The target is a DUF1902 domain-containing protein from Chromobacterium.

Target sequence: MKPFSVHAVRDAEAGVWVASSKDVRGLVAEASTREELVAKLKVRIPELLELNDQPLPEGEIRFRLKWEEVSTEVICD

Starting nanobody, numbered sequentially along the chain: QVQLVESGGGLVQAGGSLRLSCTASGRTSSISIMAWFRQAPGKEREFLATVSWSGGSTYYMDSVKGRFTISRDKGKNTVYLQMDSLKPEDTAVYYCTAATWSGTLRKYWGQGTQVTVSS

Computed backbone of the complex, before any changes:
């Protein structure tokens, strides 16, 4: 069974990671740390599957999390 | 149990705006996310938008992105849907939903509020 693809992007101004997914319709979650975000996703993924009447997988819910952060670069000579 | 009551529906002219409210009562401490759906006559129910209850992060379907804004006020146990630039094709019954987590996943639906957009 393929894991759900989840993308977490850093929002530095808000101080959180914000998760979304093309595989889990309506998925949104935010947390200040990566650990907190993973814990929240374990709850949030089945919640969105249920709200959208998507089948809940038997056994473990598996997701693959990609972390992305945009840095501000200072260009010096 | 969580009870959801929508309000703010009505008749509005095309191009107009309307703000829907949905107030949660009962055991609201376990609310995790809230969402809006709509159903036009003869069509399947359509998912519109989600808001994360604790952090306020939002998600929108492309069909409403830029025109609709979901938000929440935790102190009032209320989620909102601000609908701008309304079109006749937005005519539907709008439903508020909530997912709760307290070791068990539960889903709740409101009764719906009618939105009618006239030309």
């Amino acid at each position: 069974m393929k894991p759900f693809s989840v993308h977490a992007v850093r929002d530095a101004e808000a101080g959180v990671w914000v998760a979304s997914s093309k595989d889990v319709r309506g998925l949104v979650a935010e947390a200040s740390t990566r650990e907190e975000l993973v814990a929240k996703l374990k709850v949030r993924i089945p919640e969105l599957l249920e709200l959208n009447d998507q089948p809940l997988p038997e056994g473990e819910i598996r997701f693959r999390l990609k972390w992305e952060e945009v840095s501000t670069e200072v260009i010096c000579d | 149990q969580v009870q959801l009551v929508e309000s703010g529906g009505g008749l509005v002219q095309a191009g107009g705006s309307l703000r829907l409210s949905c107030t949660a009562s009962g055991r609201t401490s376990s609310i995790s996310i809230m969402a809006w759906f709509r159903q036009a006559p003869g069509k399947e129910r359509e998912f519109l938008a989600t808001v994360s209850w604790s952090g306020g992060s939002t998600y929108y379907m492309d069909s409403v992105k830029g025109r609709f804004t979901i938000s929440r006020d935790k102190g009032k146990n209320t989620v909102y849907l601000q609908m701008d630039s309304l079109k006749p094709e937005d005519t539907a019954v709008y439903y508020c939903t909530a997912a709760t987590w307290s070791g068990t996943l539960r889903k709740y639906w409101g009764q719906g509020t009618q939105v009618t957009v006239s030309s």

All structures and changes in binding described here come from computation, not measurement.

## Variant 1: G55H

The starting nanobody is our first working design. In CDR2, its G55 makes a backbone hydrogen bond to the target's E30. With G55H, predicted binding is far weaker, and no reliable pose emerges. Glycine allows close approaches and unusual backbone angles, either of which a histidine may prevent.

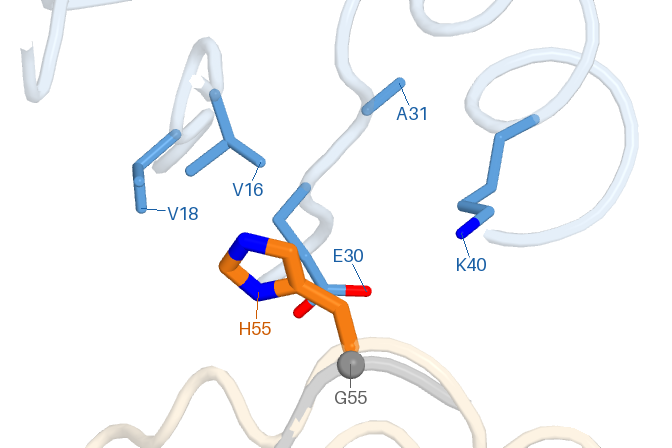
G55H overlaid on the earlier pose near V18, E30 and K40, with the old side chain gray, the new one orange and target residues blue. The close-ups each come from a single predicted structure, whose polar contacts are dashed; the discussion ignores those that don't recur across predictions.

## Variant 2: G55K

G55K replaces the same glycine, which bonds to target E30, with a flexible, positive residue. This variant is a much poorer predicted binder, and its placement is uncertain. Although lysine could in principle pair with E30, both results suggest that the loop needs glycine's small size or backbone freedom.

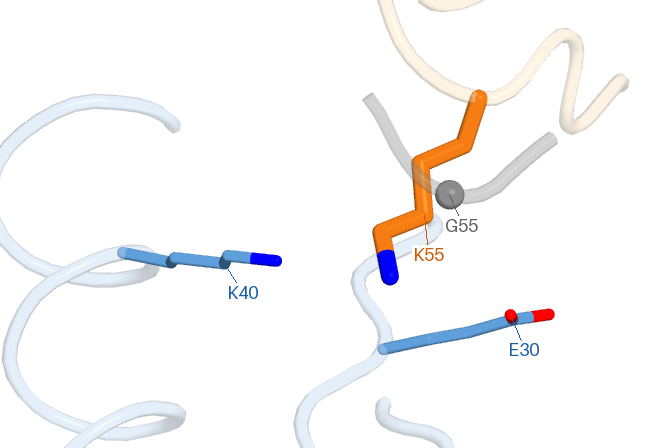
G55K with target residues E30 and K40.

## Variant 3: S32V and Y59M

Binder S32, in CDR1, hydrogen bonds to R44 and E47 on the target's helix, while Y59, in CDR2, rests against target G26. Together, S32V and Y59M come out far behind in the prediction, with no dependable pose. Valine lacks a hydroxyl and methionine lacks a flat ring, so either mutation could be responsible.

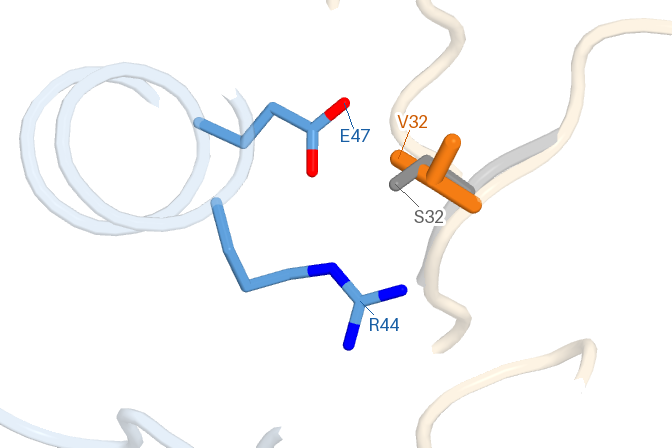
S32V overlaid on the earlier pose, beside target R44 and E47.

## Variant 4: S57V

In CDR2, S57 bonds to target E30 through both backbone and side chain. S57V is predicted to diminish binding sharply, and the complex cannot be modelled with confidence. A branched, nonpolar side chain probably makes a poor neighbor for a carboxylate that was accepting a hydrogen bond from serine.

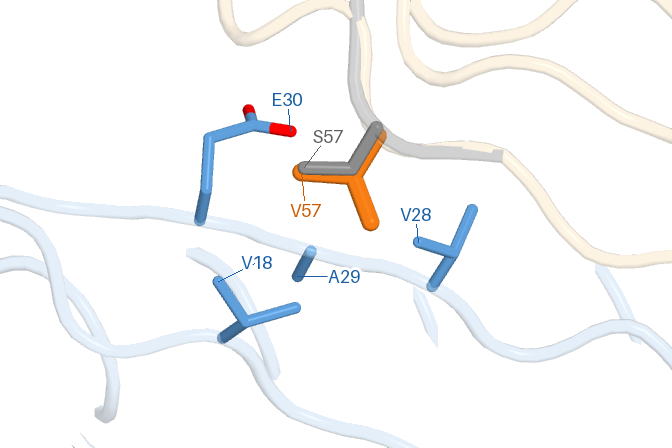
S57V overlaid on the earlier pose, near target V28, A29 and E30.

## Variant 5: S32W

S32W alone replaces the serine that links target R44 and E47. The variant is far inferior by the score and has no trustworthy pose. Tryptophan probably crowds the helix while giving up the hydroxyl's bonds, suggesting that this position suits a small polar residue.

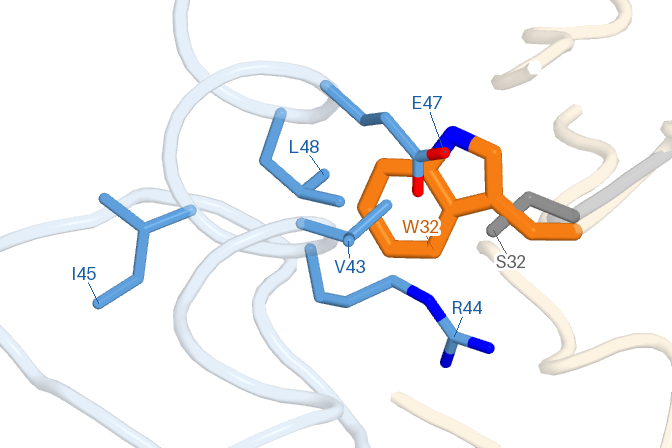
S32W overlaid on the earlier pose, near target V43, R44, E47 and L48.

## Variant 6: A35M

A35M lengthens a CDR1 residue that only grazes target L51. Predicted binding becomes much weaker, and the model finds no convincing arrangement. Methionine suits leucine chemically, but a light contact does not guarantee spare room, and the longer chain may simply not fit.

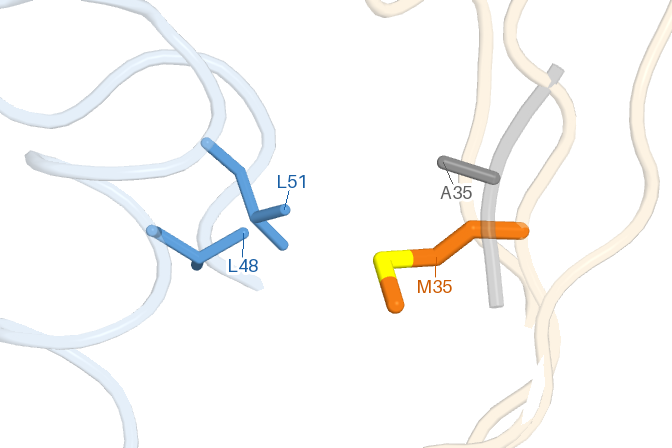
A35M with target residues L48 and L51.

## Variant 7: S52R and T100R

S52, in CDR2, hydrogen bonds to target E30 and R44, and T100, in CDR3, brushes target E47. Combining S52R with T100R gives a far poorer predicted binder with no reliable pose. An arginine at 52 might crowd and repel the target's R44, but its effect cannot be separated from that of T100R.

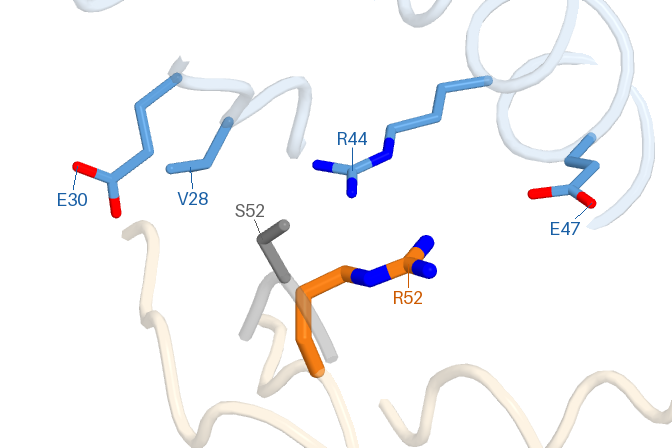
S52R with target residues V28, E30, R44 and E47.

## Variant 8: S52D

S52D puts a negative charge on the residue that bridges target E30 and R44. Predicted binding is essentially unchanged, so the working design keeps serine.

The aspartate forms salt bridges with target K40 and R44 and bonds to the backbone of E30, but also lies near E30's negative charge. Elsewhere, binder Y59 gains contact with target V28, while G55 loses its bond to E30 and I33 leaves target L51. The gains and losses plausibly cancel.

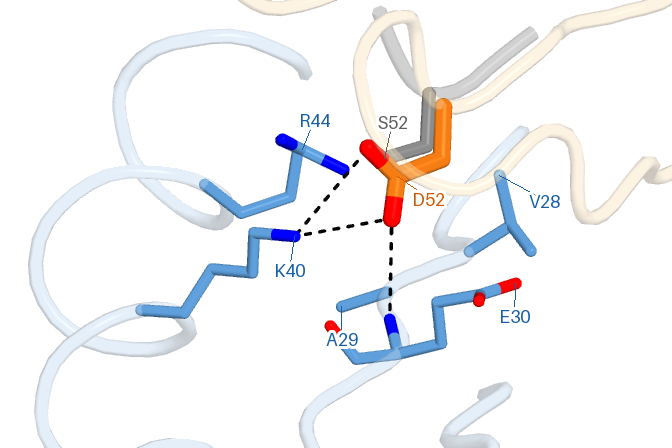
S52D with target residues E30, K40 and R44.

## Variant 9: I33S

In CDR1, I33 nestles against target R44, L48 and L51. I33S falls far behind in the prediction, leaving the pose unresolved. Smaller side chains can be costly too: serine probably cannot cover the nonpolar surface that isoleucine buries.

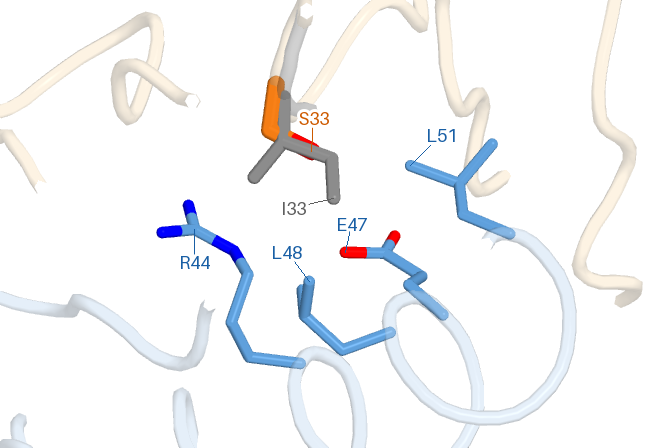
I33S overlaid on the earlier pose, near target R44, L48 and L51.

## Variant 10: S54Y

S54, in CDR2, hydrogen bonds to target K40. S54Y is predicted to diminish binding greatly, and no credible complex results. Tyrosine retains a hydroxyl, but carries it on a large ring that may not fit among the target's charged E30, K40 and R44.

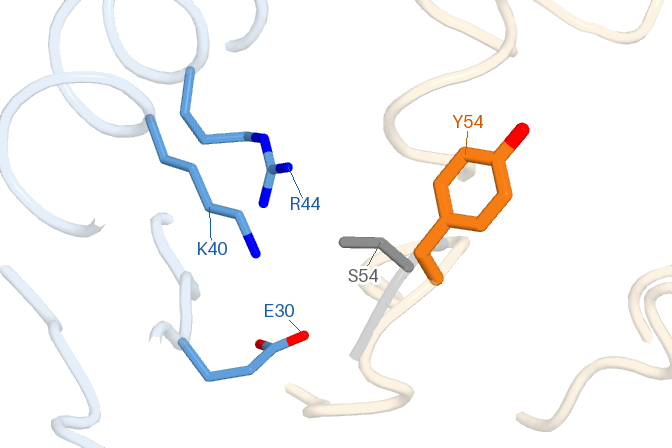
S54Y with target residues E30, K40 and R44.

## Variant 11: T100N

T100N changes the CDR3 threonine that lightly touches target E47. The variant is a better predicted binder and becomes the working design.

Asparagine is just as marginal a contact. Binder W101 now meets target P46, and T50 shifts its packing from target V28 to G26. Meanwhile, I33 loses contact with target L51, and K107 loses its salt bridge to target E50. These mixed changes do not clearly explain the gain.

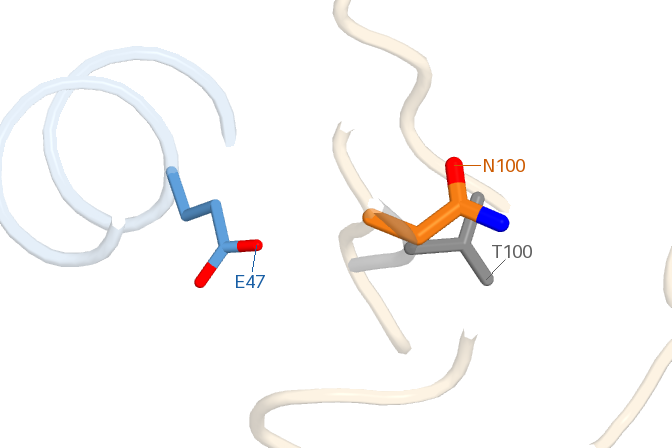
T100N with target residue E47.

## Variant 12: K107R

K107, in CDR3, lies against target E50 and L51, bonds to the backbone of E50 and forms a salt bridge with target D53. With K107R, predicted binding is weaker, so lysine stays. Arginine keeps these interactions and adds a hydrogen bond to the backbone of L51. The contacts therefore do not account for the decline.

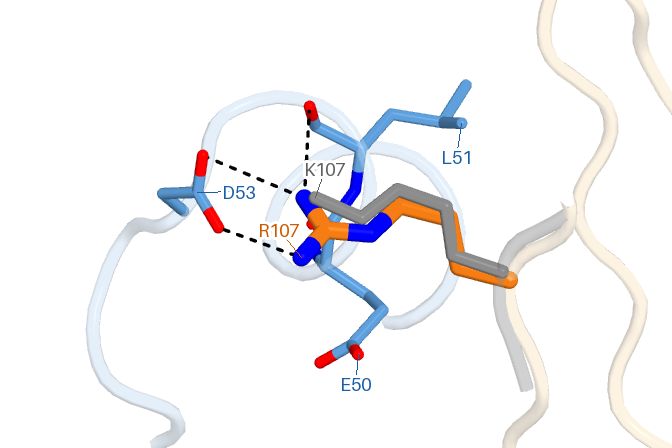
K107R with target residues E50, L51 and D53.

## Variant 13: A99M

A99M extends a CDR3 residue that sits against target E47 and L51. It is predicted to boost binding and joins T100N in the working design.

Methionine keeps both contacts and reaches target E50. Binder A35 and framework F37 now press against L51, and T50 returns from target G26 to V28, although S32 loses its side-chain bond to target R44 and K107 no longer packs against E50. A flexible, nonpolar chain probably fills space along the helix and improves the enclosure of L51.

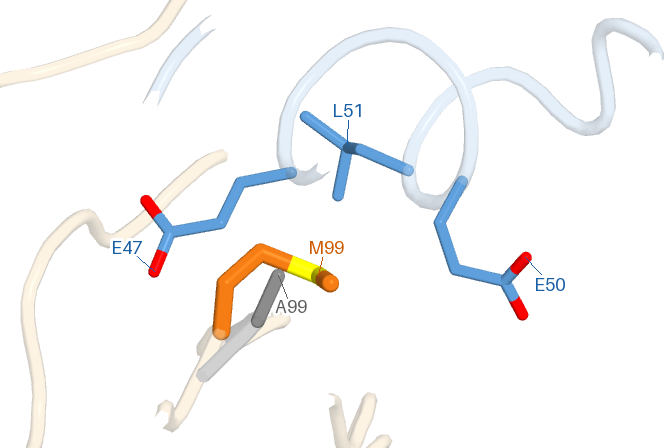
A99M with target residues E47, E50 and L51.

## Variant 14: S32D and K107R

Binder S32 now bonds to target E47 and, through its backbone, to R44. K107 engages target E50, L51 and D53. The combination of S32D and K107R is far inferior by the score and is not kept.

The nanobody shifts position. D32 pairs with target K40 and R44, while R107 pairs with target E47 and leaves D53, which ends up near the binder's like-charged E44. Binder I33, A35 and T50 lose their contacts with target L48, L51 and G26, respectively. The new salt bridges apparently cannot compensate. K107R was already unfavorable in an earlier design, so S32D cannot take all the blame.

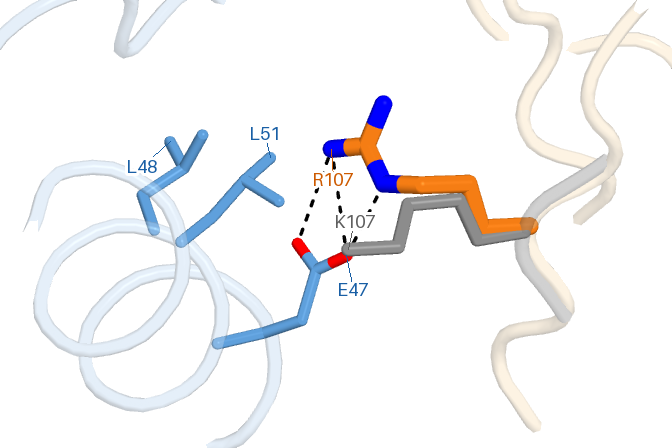
K107R near target E47, L48 and L51, with the old binder overlaid on the new pose.

## Variant 15: M99Y

M99Y places an aromatic ring where methionine lies along target E47, E50 and L51. Predicted binding is much weaker, with no dependable pose, and methionine is retained. This space seems to accept more than alanine, provided the side chain can bend to fit, as a rigid ring cannot.

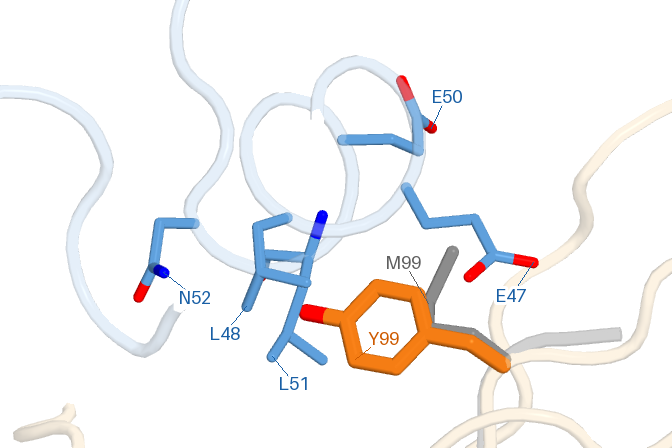
M99Y overlaid on the earlier pose, near target E47, E50 and L51.

## Variant 16: S54D and N100T

In the working design, S54 only skims target E30, K40 and R44, and N100 grazes target E47. S54D is combined with N100T, which restores the original threonine. The pair comes out ahead in the prediction and is carried forward.

D54 forms salt bridges with K40 and R44, despite lying near negative E30, while T100 remains peripheral. Binder S32 regains its side-chain bond to R44, though W101 loses contact with target P46 and E47, and K107 loses a bond to the backbone of target L51. A compact acid beside this positive patch is a plausible source of the gain, but neither mutation is tested alone in this design.

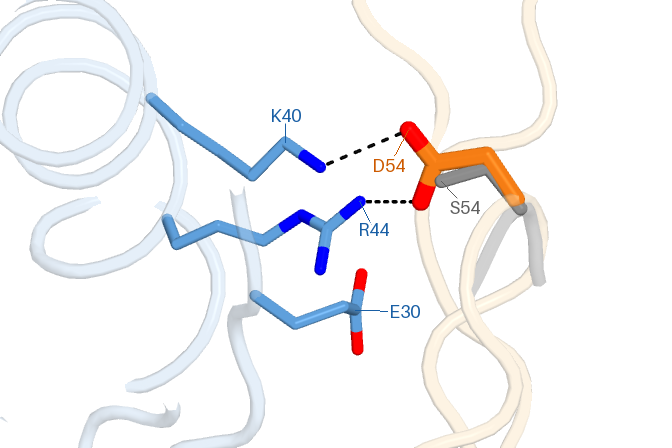
S54D with target residues E30, K40 and R44.

## What the target asks of a binder

The best design overall differs from the start by A99M and S54D. It is a far better predicted binder, and its interface is modelled with confidence.

Final sequence: QVQLVESGGGLVQAGGSLRLSCTASGRTSSISIMAWFRQAPGKEREFLATVSWDGGSTYYMDSVKGRFTISRDKGKNTVYLQMDSLKPEDTAVYYCTAMTWSGTLRKYWGQGTQVTVSS

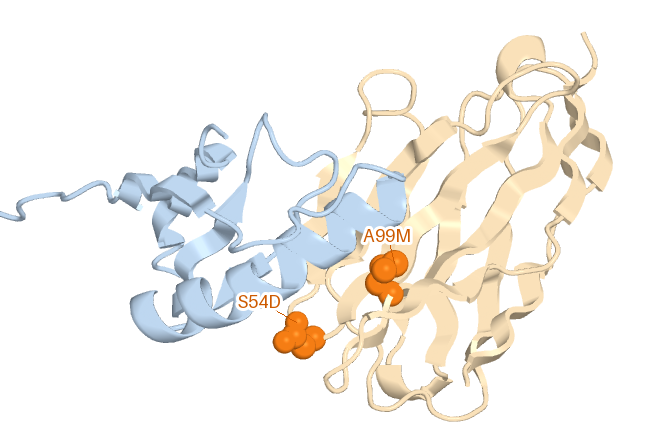
The final complex, with the target pale blue, the binder pale orange and the side chains that differ from the start as orange spheres.

Around the target's E30, K40, R44 and E47, the predictions favor compact binder residues: serine at 32, 52 and 57, glycine at 55 and probably aspartate at 54. Aspartate is tolerated at 52 but brings no advantage.

On the target's helix, they favor fitted nonpolar packing, with binder I33 against L48, and A35, F37 and a flexible M99 around L51. Lysine is preferred to arginine at 107, opposite target D53. Binder W101 and L105 also cover the helix, while F47, T50 and M61 hold the target's R25 to V28 stretch, though none of these is varied here.

The predictions argue against large side chains at 32, 35, 54 and 55, valine at 57, serine at 33 and tyrosine at 99. Added salt bridges appear useful only when the surrounding fit is largely preserved.